The binder covers a mostly helical surface of a DUF4275 family protein from Bacteroidota, where nonpolar side chains lie between charged and polar ones. Structures and binding effects are all computed estimates, untested by experiment.

Target: MFLDEKIDRLKRLFQPEDFKVPFTSGSQILKSIESEFIIRKDVSNSHNNLRWKYSNWFDNIKKKLLVKAIDLNRHSEWIDKLDVNTNYWMVIAYQSAPSMKHFVYDCKPNALLALHSISQDDFMIVDKKYCWFAYFRVDGQTQQAAIYRSGEKLTPFEP

Starting design: MSRREREARRAALRAERERTMRRIDRLLDELLEGDLGPDEYRAKTAELHRAIREVFRLGRAIRAL

In silico complex, binder last:
Amino acid sequence: MFLDEKIDRLKRLFQPEDFKVPFTSGSQILKSIESEFIIRKDVSNSHNNLRWKYSNWFDNIKKKLLVKAIDLNRHSEWIDKLDVNTNYWMVIAYQSAPSMKHFVYDCKPNALLALHSISQDDFMIVDKKYCWFAYFRVDGQTQQAAIYRSGEKLTPFEP
Amino acid sequence: MSRREREARRAALRAERERTMRRIDRLLDELLEGDLGPDEYRAKTAELHRAIREVFRLGRAIRAL
Repeated sequence: MFLDEKIDRLKRLFQPEDFKVPFTSGSQILKSIESEFIIRKDVSNSHNNLRWKYSNWFDNIKKKLLVKAIDLNRHSEWIDKLDVNTNYWMVIAYQSAPSMKHFVYDCKPNALLALHSISQDDFMIVDKKYCWFAYFRVDGQTQQAAIYRSGEKLTPFEP
Repeated sequence: MSRREREARRAALRAERERTMRRIDRLLDELLEGDLGPDEYRAKTAELHRAIREVFRLGRAIRAL
């Protein structure tokens, strides 16, 4: 089963307030995240490899700084740092024929946990007021990750 | 409570949390991949949400020690 099918089924297990796919505003949300946290220019002009485009967000995080290395199975190091009653933008990239695309989801931490459990790849968590951005660079085989931030906009995951 | 007793209790809570996460993973596998009848689907969905709530409750308990 492809990841997009799993996500469609996962959404049905949650109330809309806990997990929503932003229908008409998804591209505007991605543009806002990009405007605040990503250097856009030269990367978007290299359009022959969409996996490169996703990797290119990582390479172009504005003033990219390592926050810490974590084991994603140790929830005290990441998911417990979030407010259980707050919704966040969760951004993932996956193959949605014919190309790799970024997708944004409106998630409370309960849905974030479930979505990560089925994705097992890089993801981003973003404050909905754009006060901070956290990129999780994931080794899917080991579930080790490095968390990166943009500049001085401290994340909930700071040591 | 002693420092050693707190660490032992914390370790026990972490182990329980890990078991609960494995149950969540199994429930997701069943709910997303399986051919479940309507009654079983509803029951497992409720079980999933209870397990997710338990993960966060255990996190709070660990922090309180």

The 65-residue minibinder lays two helices across three stretches of the target: Lys6 to Phe14, His75 to Val84, and Pro109 to Ile118. Each step alters the template, the best design so far, and is judged against it. Substitutions always belong to the binder, and in any contact the binder's residue comes first.

What does L32Q+Y41N do to the starting design? It brings a large predicted loss, with no reliable binding arrangement. Leu32 in helix 1 originally rests against the target's Arg9, Leu10 and Ile118, and Tyr41 in helix 2 against Leu13. Polar amides probably suit these greasy surfaces poorly.

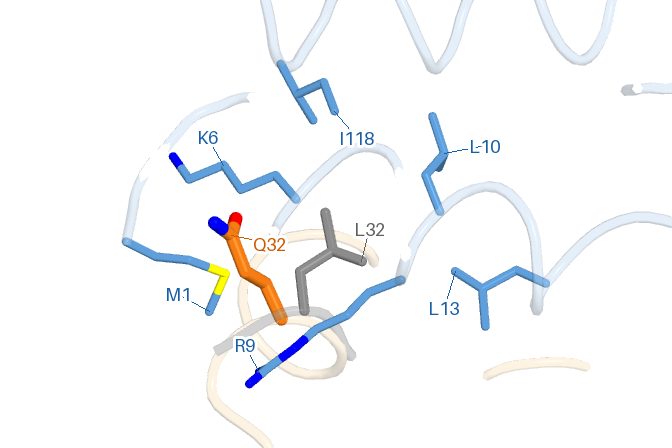
L32Q overlaid on the earlier pose near target Arg9, Leu10 and Ile118, with the old side chain gray, the new orange and target residues blue. Only one of the repeated predictions is pictured each time, with dashes for its possible hydrogen bonds; only those that persist from model to model count as bonds in the text.

How does M21V+E30Q fare? The result is a predicted loss. Met21 in helix 1 spans the target's His75 and Leu113, whereas the shorter valine reaches only His75. Ile24 and Phe56 pick up Leu113, apparently without compensating. Position 30 makes no lasting contact either way.

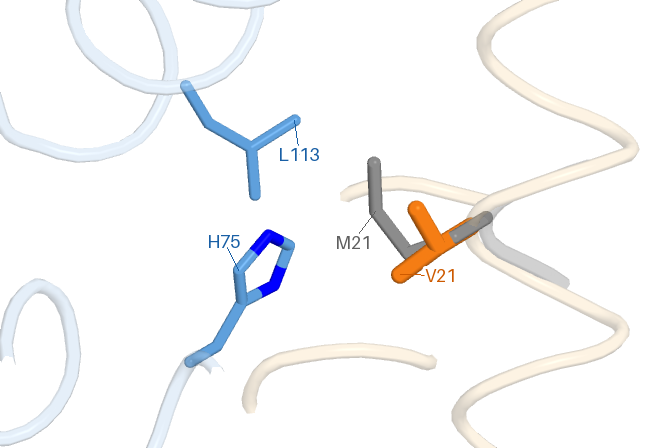
M21V beside target His75 and Leu113.

What follows from L31Y+G59P? A large loss is predicted, and the complex cannot be modeled reliably. Leu31 normally lies against the target's Leu13, while Gly59 grazes Asp80. Tyrosine adds bulk and proline may disrupt helix 2, so either could be responsible.

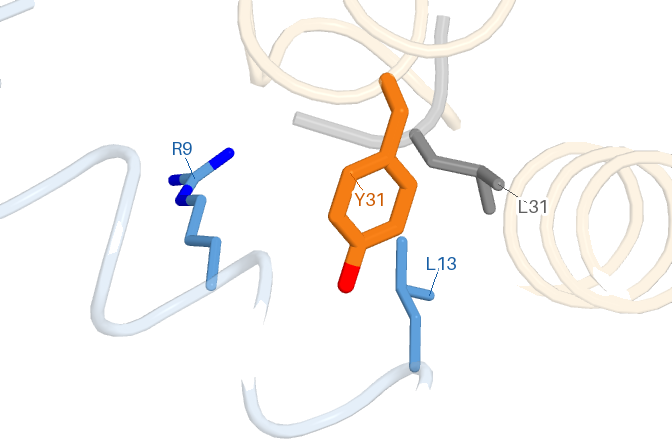
L31Y with target Arg9 and Leu13.

What about R14Y+L65V? This step gives a predicted gain and becomes the template. Neither position 14 in helix 1 nor the binder's last residue holds a steady contact in these models, before or after. Ile52 newly meets the target's Leu113, but the contacts offer little explanation.

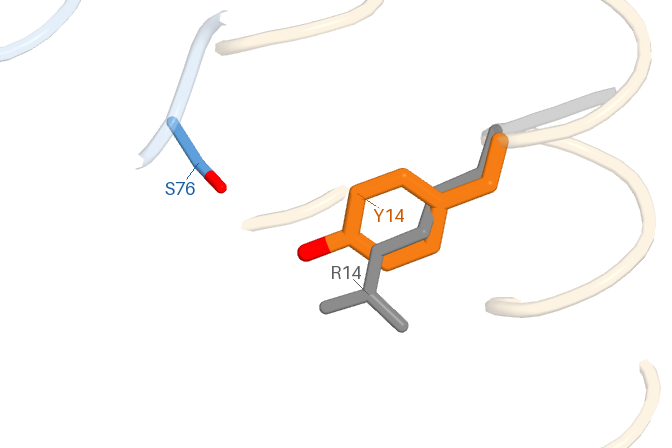
R14Y near target Ser76.

Where does M21Y+L48G lead? Predicted binding is essentially unchanged, so the template stays. Tyr21 trades the target's His75 for Ala114 and hydrogen bonds to Asn110, while keeping Leu113. Position 48 only brushes Leu13 as either residue. The binder shifts, and new contacts, including an Asp25 salt bridge to Lys6, seem to offset those lost by Leu28 and Leu31.

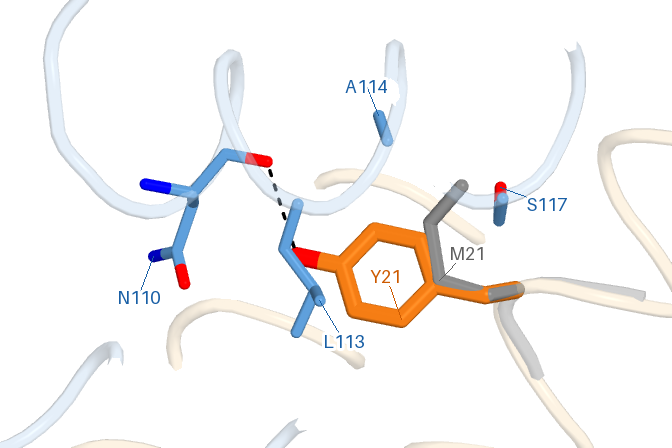
M21Y near target Asn110, Leu113 and Ala114, with the old binder overlaid on the new pose.

What is the effect of D25G+A61M? It yields a predicted gain, and both substitutions join the template. Glycine gives up the hydrogen bond from Asp25 in helix 1 to the target's Ser117, and position 61 in helix 2 makes no steady contact either way. That bond appears dispensable, though the contacts leave the gain unexplained.

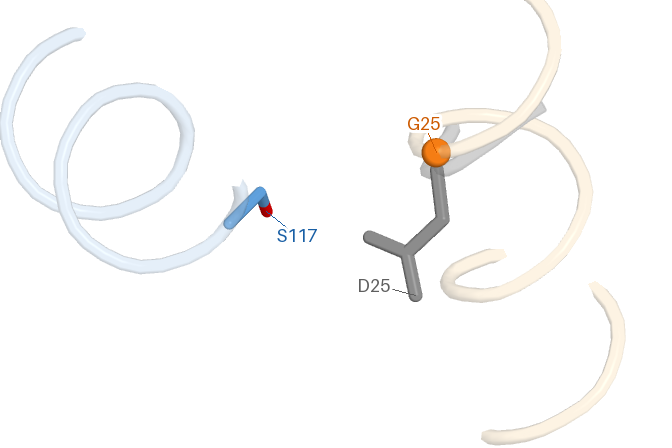
D25G beside target Ser117.

How does the design respond to Y14K+L28A? It suffers a large predicted loss. In the current template, Tyr14 hydrogen bonds to the target's Arg74 and Ser76, and lysine holds neither. Leu28 in helix 1 covers Ala114, whereas alanine just skims Ser117 and Ile118. Both losses may contribute.

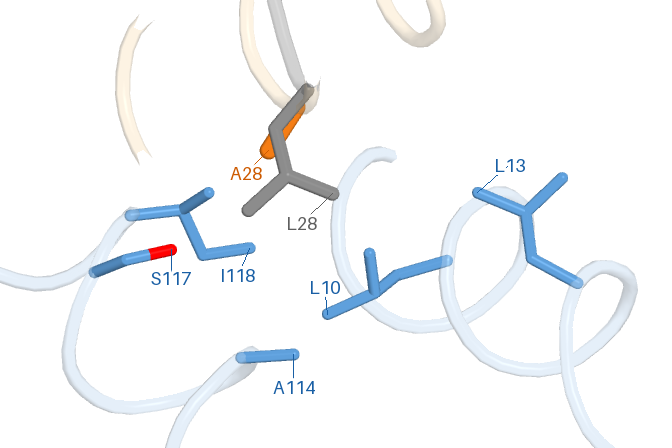
L28A near target Ala114, Ser117 and Ile118.

What happens with G34P+I52N? The models predict a large loss. Ile52 in helix 2 nestles against the target's Phe14 and Asn110, which asparagine hardly reaches, suggesting a need for nonpolar bulk. Loop position 34 grazes Arg9 as either residue, although proline could strain the turn.

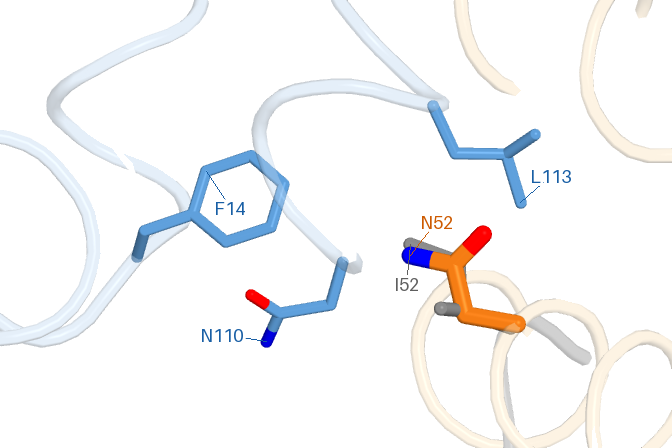
I52N with target Phe14, Asn110 and Leu113.

How does L28T+G34A compare? It amounts to a large predicted loss. Thr28 touches the target's Ile118 in place of Ala114, and Ala34 loses the faint contact with Arg9. Leucine's reach may matter, as may glycine's flexibility between the helices, but this pairing cannot separate them.

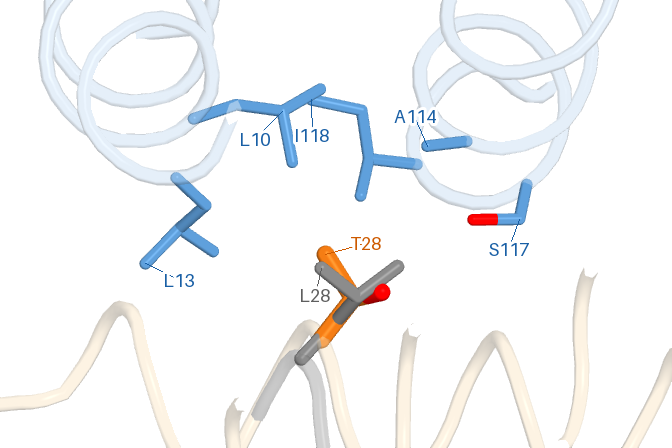
L28T near target Ala114 and Ile118.

What comes of Y14H+Y41L? Predicted binding holds level, and the template is retained. His14 still leans on the target's Arg74 and hydrogen bonds to Glu77 instead of Arg74 and Ser76. Leu41 has only slight contact with Leu13, so tyrosine's fuller contact there seems optional.

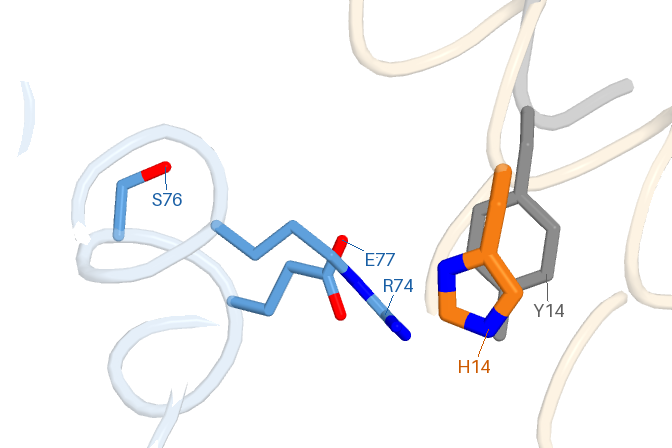
Y14H with target Arg74, Ser76 and Glu77.

What does I24A+L31F produce? The outcome is a large predicted loss. Ala24 gives up isoleucine's light touch on the target's Leu113 and Ser117. Phe31 keeps Leu13, but neighboring Leu32 loses Leu10, hinting that the ring disturbs the fit at this end of helix 1.

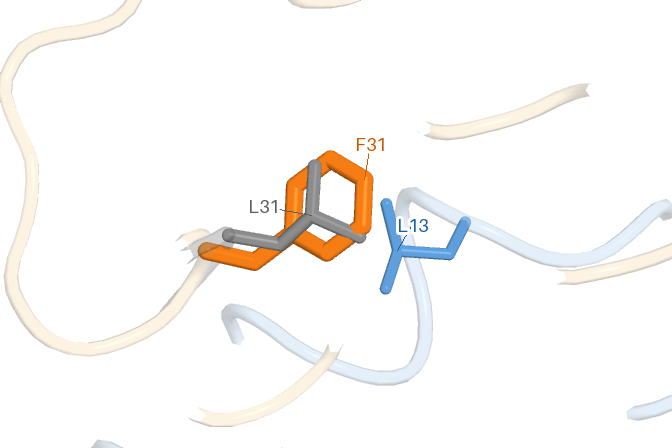
L31F beside target Leu13.

And I52S+R63Y? A large predicted loss follows. Small, polar Ser52 leaves the target's Phe14 and scarcely meets Asn110. In helix 2 of the template, Arg63 also forms a salt bridge with Asp80, which uncharged tyrosine cannot replace. Nonpolar contact and charge pairing thus go together.

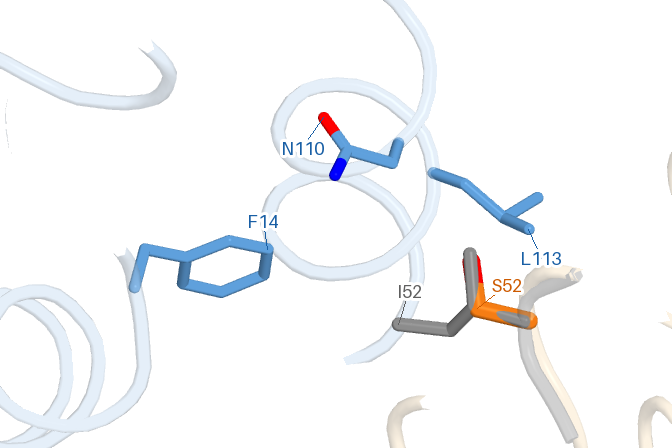
I52S with target Phe14, Asn110 and Leu113.

How does R17W+L48Y turn out? It causes a large predicted loss, leaving the binder's placement uncertain. Arg17 in helix 1 normally lies along the target's His75 and pairs with Asp80. Tryptophan lacks that charge, and tyrosine may crowd helix 2 where Leu48 brushes Leu13.

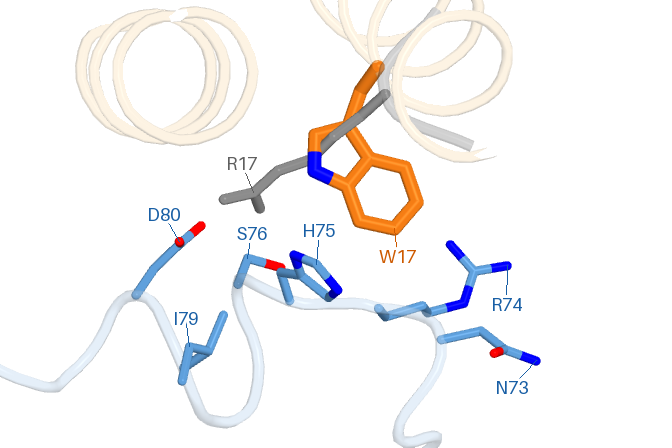
R17W near target His75 and Asp80.

What results from E33Y+H49N? The models give a predicted loss. Tyr33 touches the target's Met1, but the backbone hydrogen bond from Glu33 to Arg9 disappears. In helix 2, Asn49 preserves histidine's hydrogen bond to the Leu13 backbone while losing Phe14, so the ring may offer more than a polar partner.

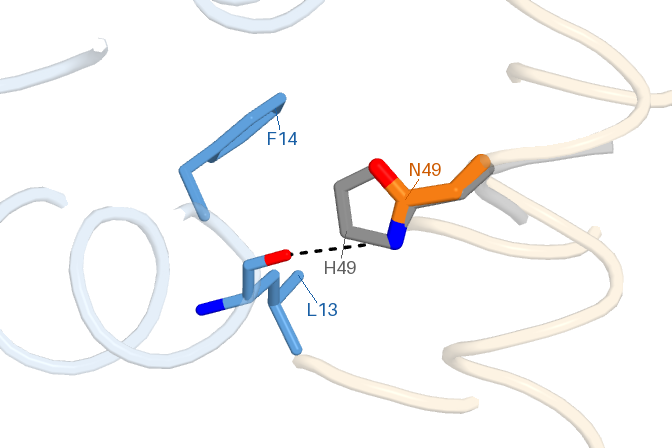
H49N beside target Leu13 and Phe14.

What does Y14K+R17N change? It leads to a predicted loss. Lys14 merely skims the target's Ser76. Asn17 keeps His75 and hydrogen bonds to it but gives up the Asp80 salt bridge, and Val55 loses Leu113. The new bond apparently cannot make up for these losses.

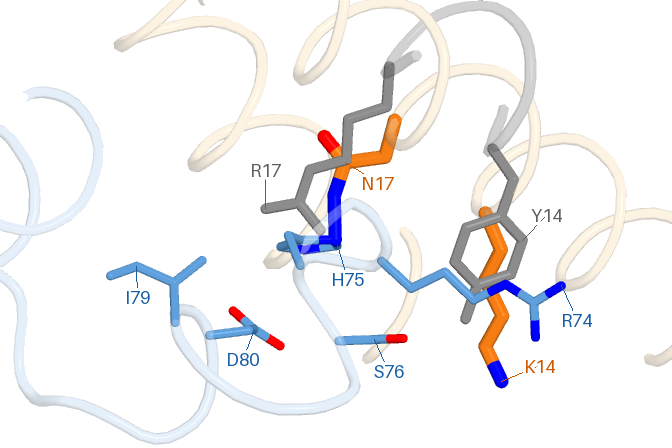
R17N and Y14K near target Arg74, His75, Ser76 and Asp80.

Where does Y14R+I24V leave the design? There is no appreciable predicted change, and the template stands. Arg14 lies against the target's Arg74, where like-charge repulsion may be balanced by a new salt bridge to Glu77. Val24 retains a light touch on Ser117, so slight shortening seems tolerable there.

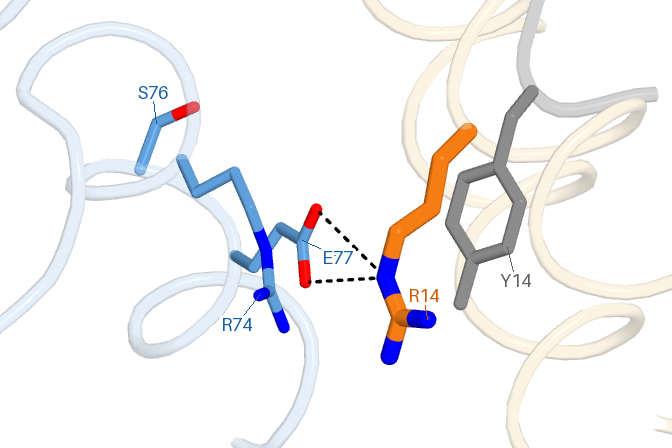
Y14R with target Arg74, Ser76 and Glu77.

What is the verdict on L31Y+L32F? This pair registers a predicted loss. Tyr31 keeps the target's Leu13 and hydrogen bonds to the Arg9 backbone. Phe32 adds Met1 and Ile118 but leaves Leu10, while Leu28 moves from Ala114 to Leu10. Despite the added contacts, the rings seem to fit less well than the leucines.

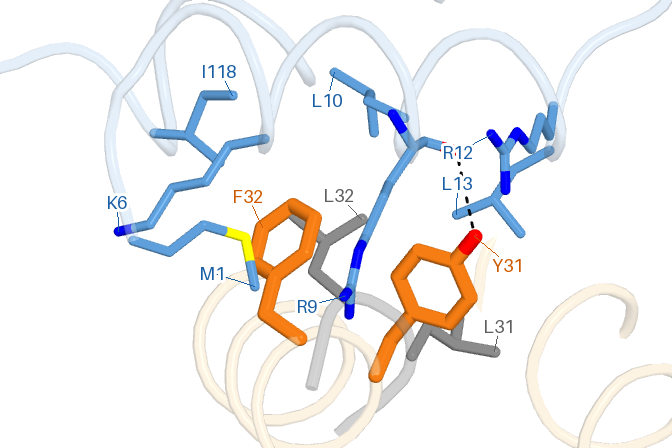
L32F and L31Y near target Met1, Arg9, Leu10, Leu13 and Ile118.

How does R17L+L32H perform? The predicted loss is large, and no dependable complex emerges. Leucine cannot reproduce the Arg17 salt bridge to the target's Asp80. Histidine is more polar than Leu32, and probably a poorer partner for Leu10 and the hydrocarbon stems of Lys6 and Arg9.

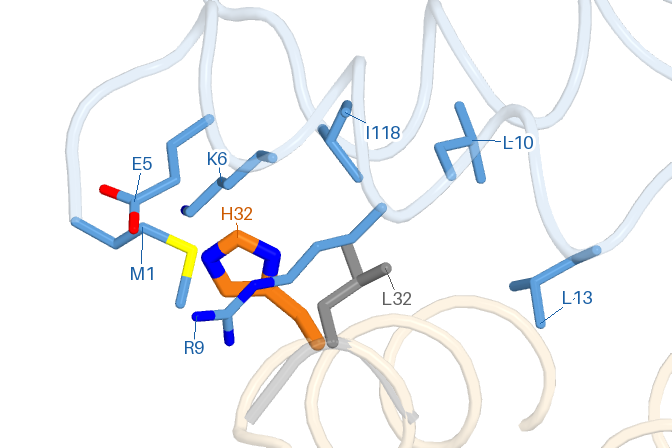
L32H overlaid on the earlier pose near target Lys6, Arg9 and Leu10.

What does R17P+L32A bring? It too gives a large predicted loss, with the binding geometry unresolved. Pro17 removes the charge facing the target's Asp80 and may kink helix 1, while Ala32 is probably too short to cover Leu10.

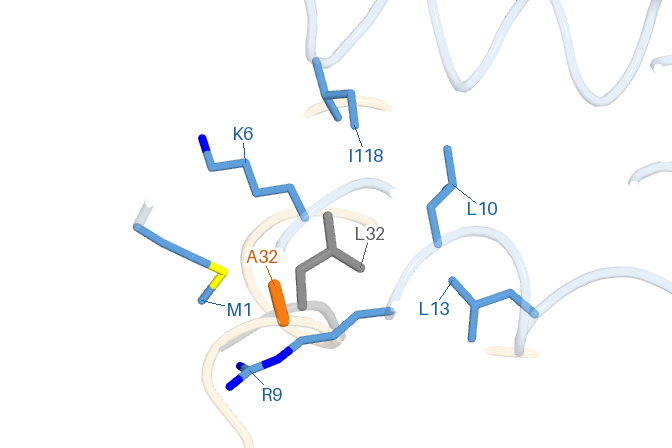
L32A overlaid on the earlier pose near target Lys6, Arg9 and Leu10.

The best design carries R14Y+D25G+A61M+L65V, a large predicted gain over the start, with a confidently modeled interface.

Final design: MSRREREARRAALYAERERTMRRIGRLLDELLEGDLGPDEYRAKTAELHRAIREVFRLGRMIRAV

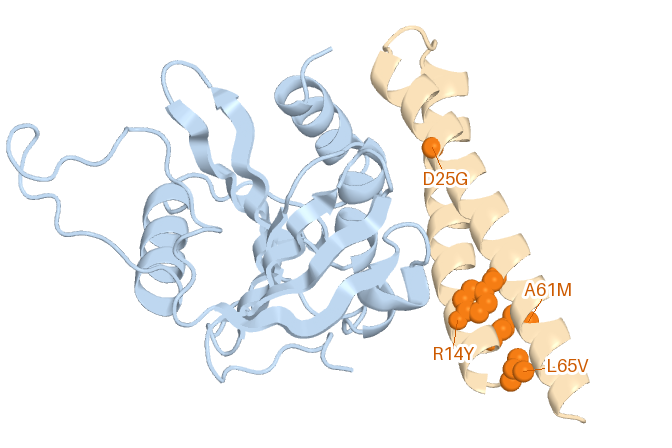
The final complex, with the target pale blue, the binder pale orange and side chains that differ from the start as orange spheres.

Because substitutions come in pairs, single-position lessons remain inferences. The predictions favor a nonpolar center: binder Leu28, Leu31 and Leu32 against the target's Ala114, Leu13 and Leu10, Ile52 and His49 against Phe14, and a long side chain at 21 reaching Leu113. Binder Phe56, never varied, covers Ile79, Val84, Pro109 and Asn110. At the edge, the models favor binder Arg17, and possibly Arg63, opposite the target's Asp80. Position 14 accepts tyrosine, histidine or arginine beside the target's Arg74, and position 25 needs no hydrogen bond to Ser117.

On the binder, the predictions argue against small or polar replacements at 28, 32 and 52, aromatic rings at 31 and 32, and loss of the charge at 17. They also counsel caution about replacing Gly34 or putting proline inside either helix.